Editing an antibody against a GCN5 family acetyltransferase

The target is a GCN5 family acetyltransferase from Paenibacillaceae: MEEKFAFPELETERLYIRVLQESDSTAVFRHFADEEVTRYMDIPPCKELAEASEIIRFHTEDPGCRWGIFDKATGQLAGTLGYHCWVTGEQSRAEIGYDLSSGWWGRGLMTEAISPVIRFGFGDMGLELIEATADPANERSARLLERLGFQHKEELVDGLVYYFLPKPEAGE

The starting antibody Fv, with its heavy (HC) and light (LC) chains each numbered sequentially: VH: EVQLQQSGVELVRAGSSVKMSCKASGYYKSYGSFNWVKQRPGQGLEWIGYNYLYLTNATYNEKFKGKTTLTVDKSSNTAYMQLRSLTSEDSAVYFCARARYRRGIYSFFYWGQGTTLTVSS VL: DIQMTQIPSSLSASLGDRVSISCRASQDIDGKLNWYQQKPDGTIKLLIYFADTLYSGVPSRFSGSGSGTDYSLTISNLEQEDIATYFCQQTDSDTFTFGGGTKLEIK

In silico complex, binder last:
């Protein structure tokens, strides 16, 4: 009847990147209860465990997904990463969102996590364009997106910097 | 950009209930909240409460808890406000607004056109 | 609830003038203050958030300042389109509150 696109587990040198499940709600709660994590996100810090469960459930119902970024060595949730607002078809596009717990910053982990997710987006998802938005004051996100090759427009969109990454040309 | 379309003018009798809507459209519509604000004629602005699409429960200004019910429908990207037990004090323009939470502050970055409610005796 | 006191409640000024509107909170709100403009037709838009950050598309003649309990909106070089009512808003507490508004008229 309805067949939902299946989002796989991805793996890097230091990380497992797997779709968040209800069983992850305690780790997700601790992650999103941290004001430093939510500082530039559109959500407030989680106040209770039930809110984390609702975040997880919301993404299972949205076109796209939310992966958890798990440290291989400890099994701990280091952050989340995913696509939302996925538009399918000939001009397929999605917005990438990401966040990393402050204790994991400065180790190259988000670059390591996001690279295979971008490749999956252009590959298996068939995206022609990957988009992102960031607060003008969010220097960490700006540097990450620029390092990954995202371009941006000078004009803000609803008060945010609009970043975009077109699908790379084959072989070049 | 975000666009908000509120439902039309309401003329209702005291004692009844009314439900108004606020439909969001545009490119980016993920985590932002829907906020409701009351403005009586010639008066200032009074915050009623908000919903997030991803949360079941709304957050209310305590003053409005017994008067209002705030809901959302994720599939239609629409927020609803129901007012019950209407009196002349409920005659006002009701705005919906999309708020973004960043750096510890909510800011209402886009406002609907308002729904005028007139309660007659 | 945090009370927000705006002064003045109304203001009359000439084109080209520089005006300031004061907003005082009943307690420290840590800069979590927004400014909104309501045009005569009732439409509302965000001017400034986080006390001093100009929102996208807002003319640079608008500026905000302040900290703690005391904040201000300054409009330099007034233009006809600035005829409006201006509201401050705090969002530091769980109950968001607005100032009483300042109605600006141009002579």
């Amino acid at each position: 009847m309805e067949e939902k696109f299946a989002f796989p587990e991805l793996e890097t040198e230091r990380l497992y990147i797997r779709v968040l499940q209800e069983s992850d709600s305690t780790a997700v709660f601790r992650h999103f209860a941290d004001e430093e994590v939510t500082r530039y996100m559109d959500i407030p810090p989680c106040k209770e465990l039930a809110e984390a469960s609702e975040i997880i459930r919301f993404h299972t119902e949205d076109p796209g997904c939310r992966w958890g970024i798990f440290d291989k060595a400890t099994g701990q949730l280091a952050g989340t990463l995913g696509y939302h607002c996925w538009v399918t078809g000939e001009q397929s596009r999605a917005e990438i969102g990401y966040d990393l717990s402050s204790g994991w910053w400065g180790r190259g982990l988000m670059t390591e996590a996001i690279s295979p997710v971008i490749r999956f987006g252009f590959g298996d998802m068939g995206l022609e364009l990957i988009e992102a938005t960031a607060d003008p004051a969010n220097e960490r996100s700006a540097r990450l997106l620029e390092r990954l090759g995202f371009q941006h427009k000078e004009e803000l969109v609803d008060g945010l910097v609009y970043y975009f990454l077109p699908k790379p040309e084959a072989g070049e | 950009e975000v666009q908000l379309q509120q439902s039309g003018v309401e003329l209702v009798r005291a004692g009844s209930s009314v439900k108004m809507s606020c439909k969001a459209s545009g490119y980016y519509k993920s985590y932002g909240s829907f906020n409701w604000v009351k403005q009586r004629p010639g008066q200032g602005l009074e915050w009623i409460g908000y919903n997030y699409l991803y949360l079941t429960n709304a957050t209310y200004n305590e003053k409005f808890k017994g008067k209002t019910t705030l809901t959302v429908d994720k599939s239609s990207n629409t927020a609803y406000m129901q007012l019950r037990s209407l009196t002349s004090e409920d005659s006002a323009v009701y705005f919906c607004a999309r708020a973004r939470y960043r750096r510890g502050i909510y800011s209402f970055f886009y406002w609907g056109q308002g729904t005028t409610l007139t309660v007659s005796s | 609830d945090i009370q927000m006191t705006q002064i003045p409640s109304s203001l009359s000024a000439s084109l080209g003038d520089r005006v300031s509107i004061s907003c005082r909170a009943s307690q420290d709100i840590d800069g979590k203050l927004n400014w909104y403009q309501q045009k005569p037709d009732g439409t509302i838009k965000l001017l400034i958030y986080f006390a001093d950050t100009l929102y996208s598309g807002v003319p640079s003649r608008f500026s905000g300042s302040g900290s703690g309990t005391d904040y201000s909106l300054t409009i330099s070089n007034l233009e006809q389109e600035d005829i409006a009512t201006y509201f401050c808003q705090q969002t530091d507490s769980d109950t968001f509150t607005f100032g009483g508004g300042t109605k600006l008229e141009i002579k």

All structures and binding effects described here are computed, not measured.

What happens if we make HC Y28N and Y54V? HC Tyr28 rests against target Glu95, and HC Tyr54 against target Ile43, Ile55 and Phe58.

Result: The pair is predicted to be neutral, so the starting design remains the current lead. HC Asn28 only grazes target Cys85, while HC Val54 still meets target Ile55 and Phe58. A smaller hydrophobic side chain seems adequate for that greasy patch.

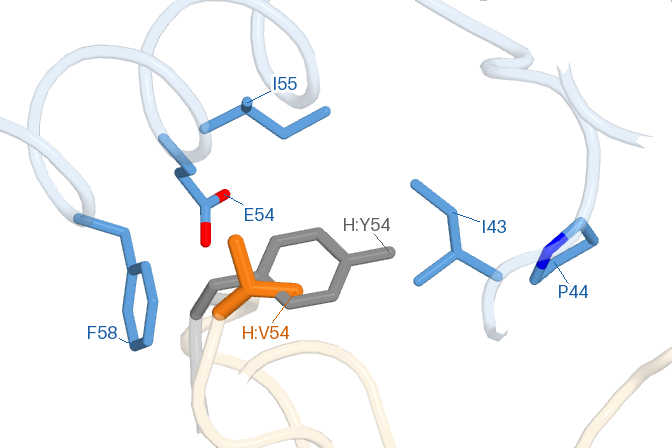
HC Y54V is shown with the old side chain in gray, the new in orange, and target residues including Ile43, Ile55 and Phe58 in blue. Only one of the repeated predictions is pictured each time, with dashes for its possible hydrogen bonds; the text goes by what most predictions agree on, which may be fewer bonds.

How about HC Y28D, L55Y and Y106H? Besides altering HC Tyr28 again, this replaces HC Leu55, which lies on target Glu51 and Glu54, and HC Tyr106, which brushes target Pro44.

Result: This mutant is predicted to be deleterious. HC Tyr55 keeps the leucine's partners, but HC Asp28 leaves target Glu95 and HC His106 finds no lasting contact. Nothing here clearly explains the decline.

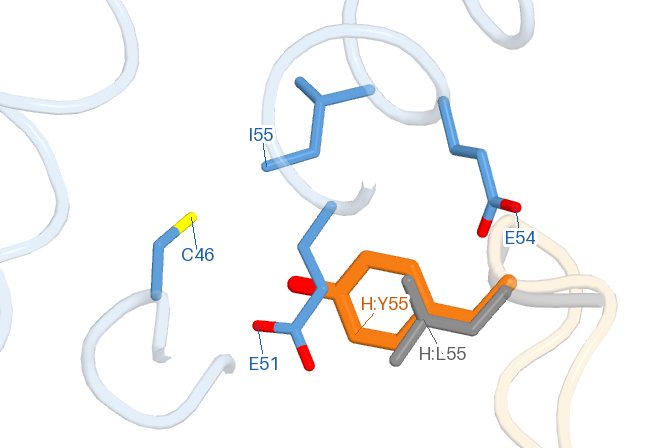
HC L55Y appears beside target Glu51, Glu54 and Ile55.

What would you expect from HC Y101K and R102Y with LC S56Y? HC Tyr101 covers target Ile43, Pro44 and Pro45. HC Arg102 hydrogen-bonds to the backbone of target Tyr40 and forms salt bridges with target Asp42 and Asp135. LC Ser56 touches target Leu156.

Result: The combination is predicted to be severely damaging. The antibody cannot be placed reliably on the target, leaving no contacts from which to assign blame.

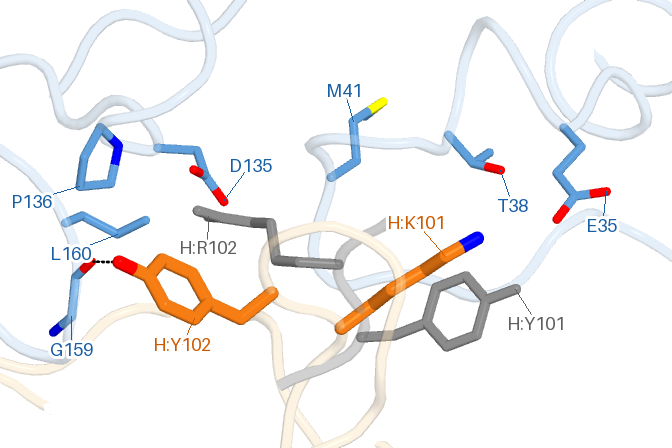
HC R102Y and Y101K are drawn with target Glu35, Met41 and Asp135.

Turning to CDR-H1, what do HC Y27R and S30P do? HC Tyr27 leans on target Glu131, and HC Ser30 hardly reaches target His84.

Result: Predicted to be beneficial, this mutant becomes the current lead. HC Arg27 adds a salt bridge to target Glu131, and HC Pro30 settles against target Phe58 and His84. Charge pairing and closer packing may both help, though their shares cannot be separated.

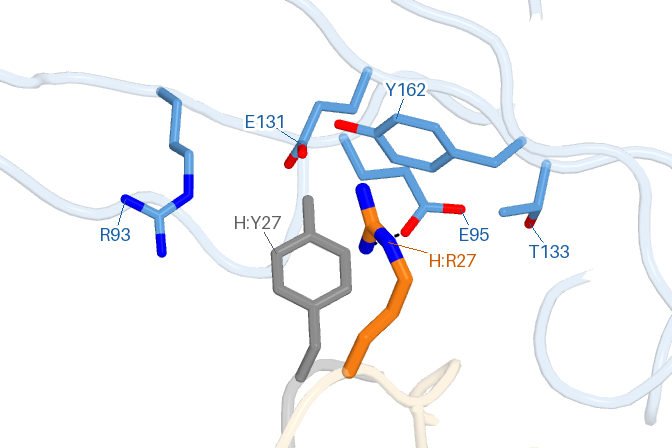
HC Y27R is shown among target Arg93, Glu95 and Glu131.

How does this lead respond to HC Y52N and L55I in CDR-H2? HC Tyr52 sits against target Pro44, and HC Leu55 against target Glu51 and Glu54.

Result: The edits are predicted to be strongly deleterious and are dropped. No dependable model of the complex emerges, so the cause is unresolved.

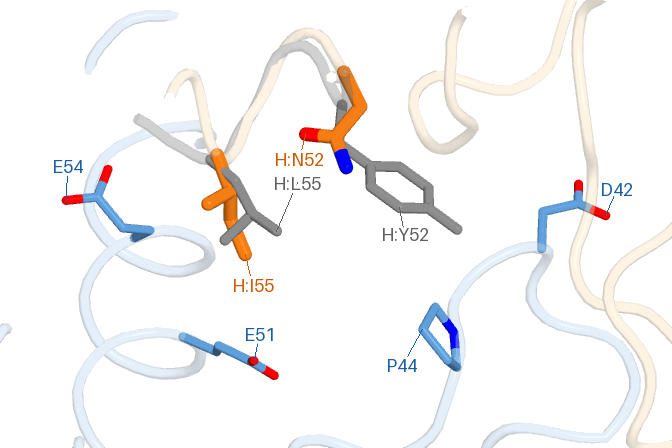
HC L55I and Y52N appear with target Pro44, Glu51 and Glu54.

What if the arginine moves along by one position, through HC R27Y and Y28R? HC Arg27 pairs with target Glu131, whereas HC Tyr28 now only skims target Cys85.

Result: The swap is predicted to be damaging. HC Arg28 forms salt bridges with target Glu95 and Glu131, but HC Tyr27 has no stable partner, and contacts elsewhere with target Asp158 and Leu160 are lost. New salt bridges apparently need not repay what is given up around them.

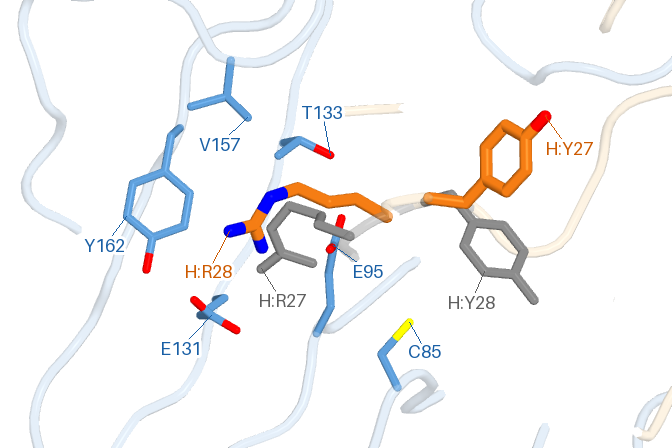
HC Y28R and R27Y are shown with target Cys85, Glu95 and Glu131.

In CDR-H3, what follows from HC R100K and Y101M? HC Arg100 pairs with target Asp42, touches target Leu160 and hydrogen-bonds to the backbone of target Asp158. HC Tyr101 lies along target Ile43 to Pro45.

Result: This pair is predicted to be severely damaging. HC Lys100 pairs with target Asp158 instead, and HC Met101 trades the ring's packing for a backbone hydrogen bond to target Asp42. HC Pro30 also loses its packing. Lysine may be unable to span the partners that arginine's broad guanidinium group reaches, though the methionine could share the blame.

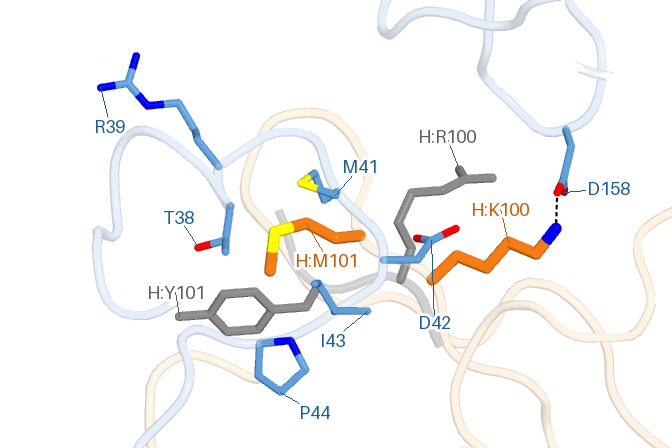
HC Y101M and R100K are drawn with target Asp42, Pro44 and Asp158.

What about HC K29T with Y101P? HC Lys29 touches target Asp42 and hydrogen-bonds to target Thr133, and HC Tyr101 again starts on target Ile43 to Pro45.

Result: The mutant is predicted to be tolerated, and the current lead stands. HC Thr29 hydrogen-bonds to target Asp42, and HC Pro101 fits against target Asp42, Ile43 and Pro44. Packing on this loop does not seem to require an aromatic ring.

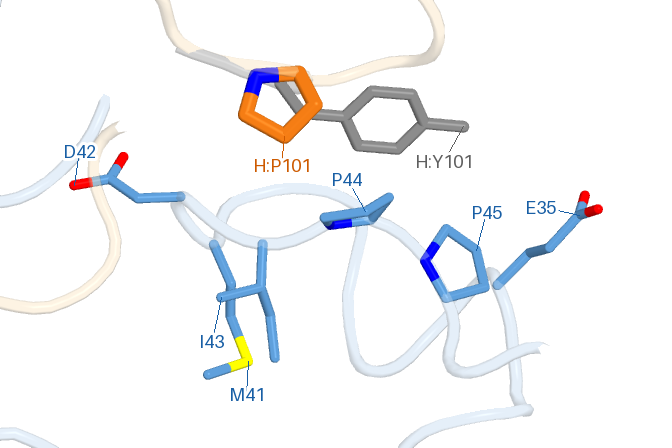
HC Y101P appears beside target Asp42, Ile43 and Pro44.

Where do HC T56V, R102G and R103G take us? HC Thr56 hydrogen-bonds to target Glu54, HC Arg102 pairs with target Asp42 and Asp135, and HC Arg103 lies on target Arg39 and Tyr40.

Result: Together they are predicted to be deleterious. HC Val56 loses the hydrogen bonds, HC Gly102 makes only glancing contact, and HC Gly103 keeps just a backbone hydrogen bond with target Arg39. The missing hydroxyl, lost side-chain contacts and a floppier loop are all plausible causes.

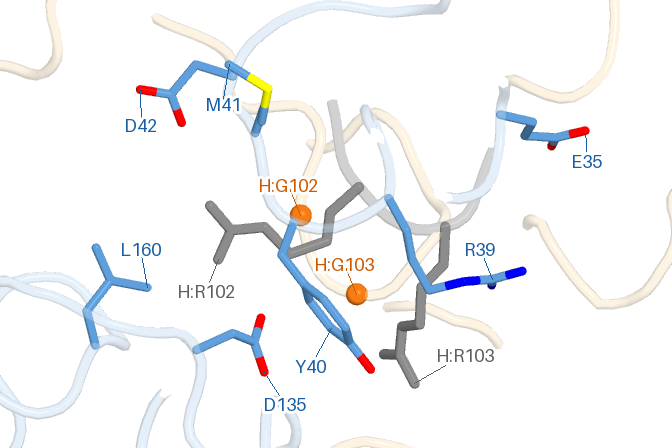
HC R102G and R103G are shown with target Arg39, Tyr40, Asp42 and Asp135.

How would you call HC Y28E and Y101I with LC Y55H? HC Tyr28 grazes target Cys85, and HC Tyr101 covers target Ile43 to Pro45. LC Tyr55 rests on target Asp158 and Gly159, hydrogen-bonding to the former's backbone.

Result: The set is predicted to be neutral and is not kept. HC Glu28 stays peripheral, LC His55 scarcely reaches target Asp158, and HC Ile101 packs along target Asp42 to Pro44. That packing, with new contacts from HC Arg27 to target Cys85 and Val87, may offset the losses.

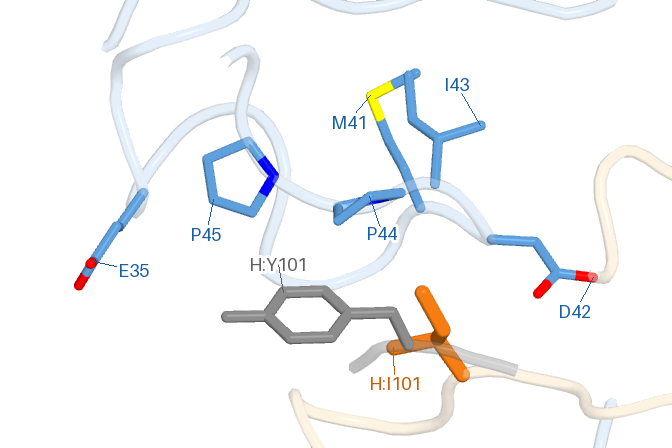
HC Y101I is drawn beside target Asp42, Ile43 and Pro44.

What comes of HC L53W and R103K? HC Leu53 lightly touches target Phe58, while HC Arg103 lies against target Arg39 and Tyr40.

Result: This mutant is predicted to be strongly deleterious, with no trustworthy bound arrangement. Tryptophan might be too bulky here, but there are no contacts to test that idea.

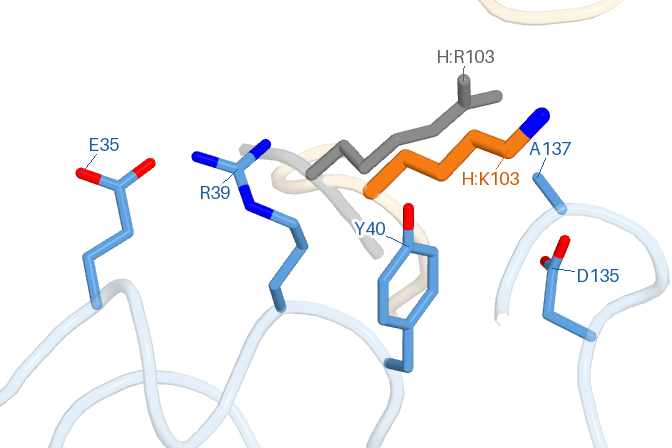
HC R103K appears with target Arg39, Tyr40 and Asp135.

And if HC R103E reverses that charge, alongside HC Y28Q and L55I? The arginine contacts target Arg39 and Tyr40, the tyrosine brushes target Cys85, and the leucine meets target Glu51 and Glu54.

Result: These edits are predicted to be tolerated, leaving the current lead unchanged. All the new residues make only faint contact, perhaps compensated by a salt bridge from HC Lys29 to target Glu95. Since HC Ile55 and the loss of HC Arg103 are accepted here, suspicion for the earlier collapses shifts toward HC Y52N and L53W, without proof.

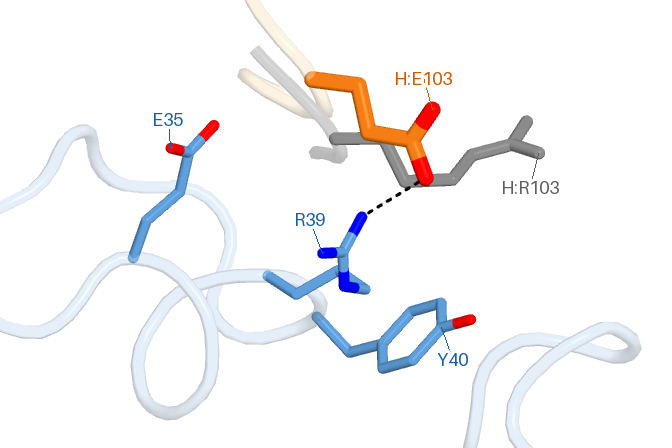
HC R103E is shown with target Glu35, Arg39 and Tyr40.

What is your guess for HC Y52R, R102Q and F109L? HC Tyr52 touches target Pro44, HC Arg102 pairs with target Asp42 and Asp135, and HC Phe109 rests on target Asp158.

Result: The mutant is predicted to be advantageous and takes over as the current lead. HC Gln102 hydrogen-bonds to target Asp135, HC Arg52 just reaches target Pro44 and Glu51, and HC Leu109 grazes target Asp158. Salt bridges to target Asp42 disappear, but HC Lys29 pairs with target Glu95 and HC Tyr31 gains packing on target Phe58. Better seating of CDR-H1 may explain what the edited residues' own contacts do not.

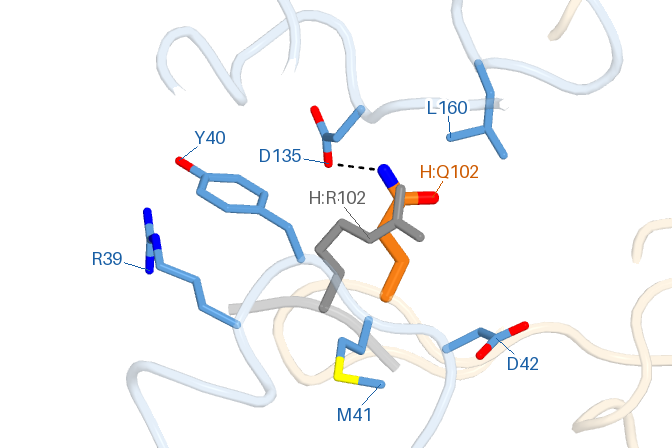
HC R102Q is drawn with target Tyr40, Asp42 and Asp135.

What do HC F34Y and L53T bring? HC Phe34 has no persistent contact with the target, and HC Leu53 only brushes target Phe58.

Result: The pair is predicted to be beneficial and is carried into the current lead. HC Tyr34 and Thr53 engage the target no more than their predecessors, though HC Lys29 gains packing on target Thr133. Direct contacts explain little, and an effect on loop shape is one possibility.

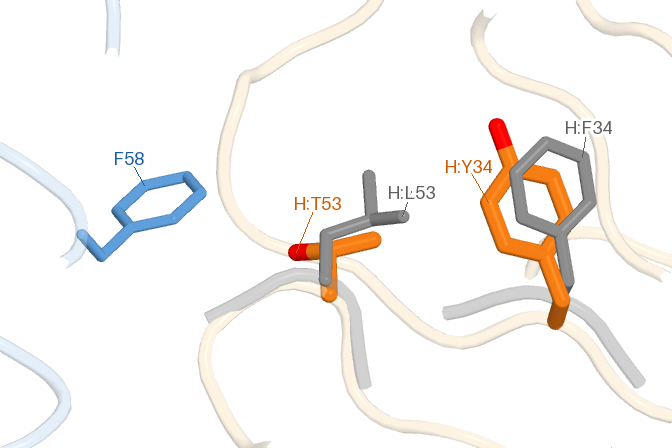
HC L53T and F34Y appear with target Phe58.

How do HC K29Y, Y31F and Y106W fare? HC Lys29 pairs with target Glu95 and hydrogen-bonds to target Thr133. HC Tyr31 nestles among target Asp42, Ile43, Phe58 and His59, hydrogen-bonding to the histidine, and HC Tyr106 skims target Pro44.

Result: They are predicted to be damaging, so the current lead holds. HC Tyr29 adds packing on target Leu160 and HC Trp106 on target Pro44, while HC Phe31 keeps the ring's neighbors. The salt bridge to target Glu95 and the hydrogen bond to target His59 are gone, however, and the extra packing probably cannot replace them.

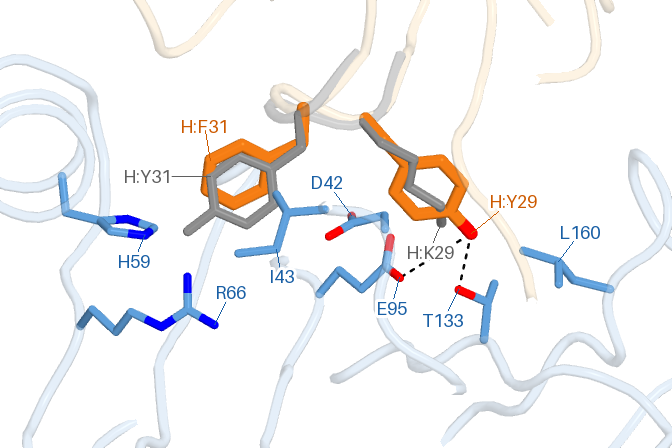
HC Y31F and K29Y are shown with target His59, Glu95 and Thr133.

The best design overall, predicted to be far better than the start, carries HC Y27R, S30P, F34Y, Y52R, L53T, R102Q and F109L: VH: EVQLQQSGVELVRAGSSVKMSCKASGRYKPYGSYNWVKQRPGQGLEWIGYNRTYLTNATYNEKFKGKTTLTVDKSSNTAYMQLRSLTSEDSAVYFCARARYQRGIYSFLYWGQGTTLTVSS VL: DIQMTQIPSSLSASLGDRVSISCRASQDIDGKLNWYQQKPDGTIKLLIYFADTLYSGVPSRFSGSGSGTDYSLTISNLEQEDIATYFCQQTDSDTFTFGGGTKLEIK

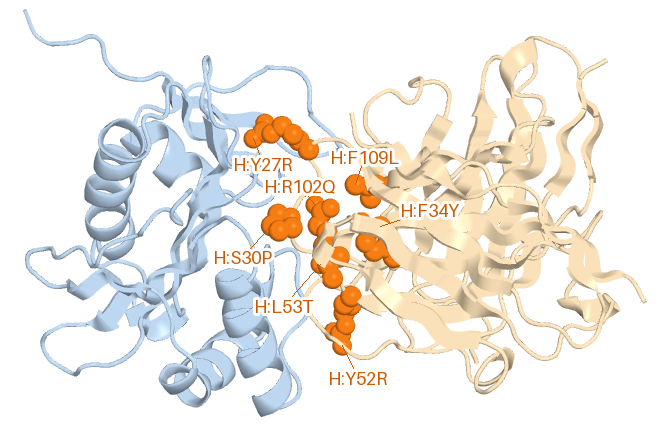
The whole final complex shows the target in pale blue, the binder in pale orange, and side chains that differ from the start as orange spheres.

So what does this target want? The predictions favor well-placed positive charges facing its acids: HC Arg27 at target Glu131, HC Lys29 at target Glu95 and, in the final model, HC Arg52 at target Glu51. They favor hydrophobic packing around target Ile43, Pro44 and Phe58, supplied by HC Pro30, Tyr31, Tyr54 and Tyr101, with valine accepted at HC 54 and proline or isoleucine at HC 101. Hydrogen bonds complete the modelled interface, from HC Tyr31 to target His59, HC Thr56 to target Glu54, HC Gln102 to target Asp135, and HC Arg100, HC Tyr110 and LC Tyr55 to target Asp158.

The predictions disfavor mutants that shift the arginine from HC 27 to 28, put lysine at HC 100, strip HC 102 and 103 to glycine, or remove the hydroxyls at HC 31 and 56. Asparagine at HC 52, tryptophan at HC 53, and lysine at HC 101 with tyrosine at HC 102 also call for caution. Because every mutant combines edits, each of these single-position preferences remains an inference.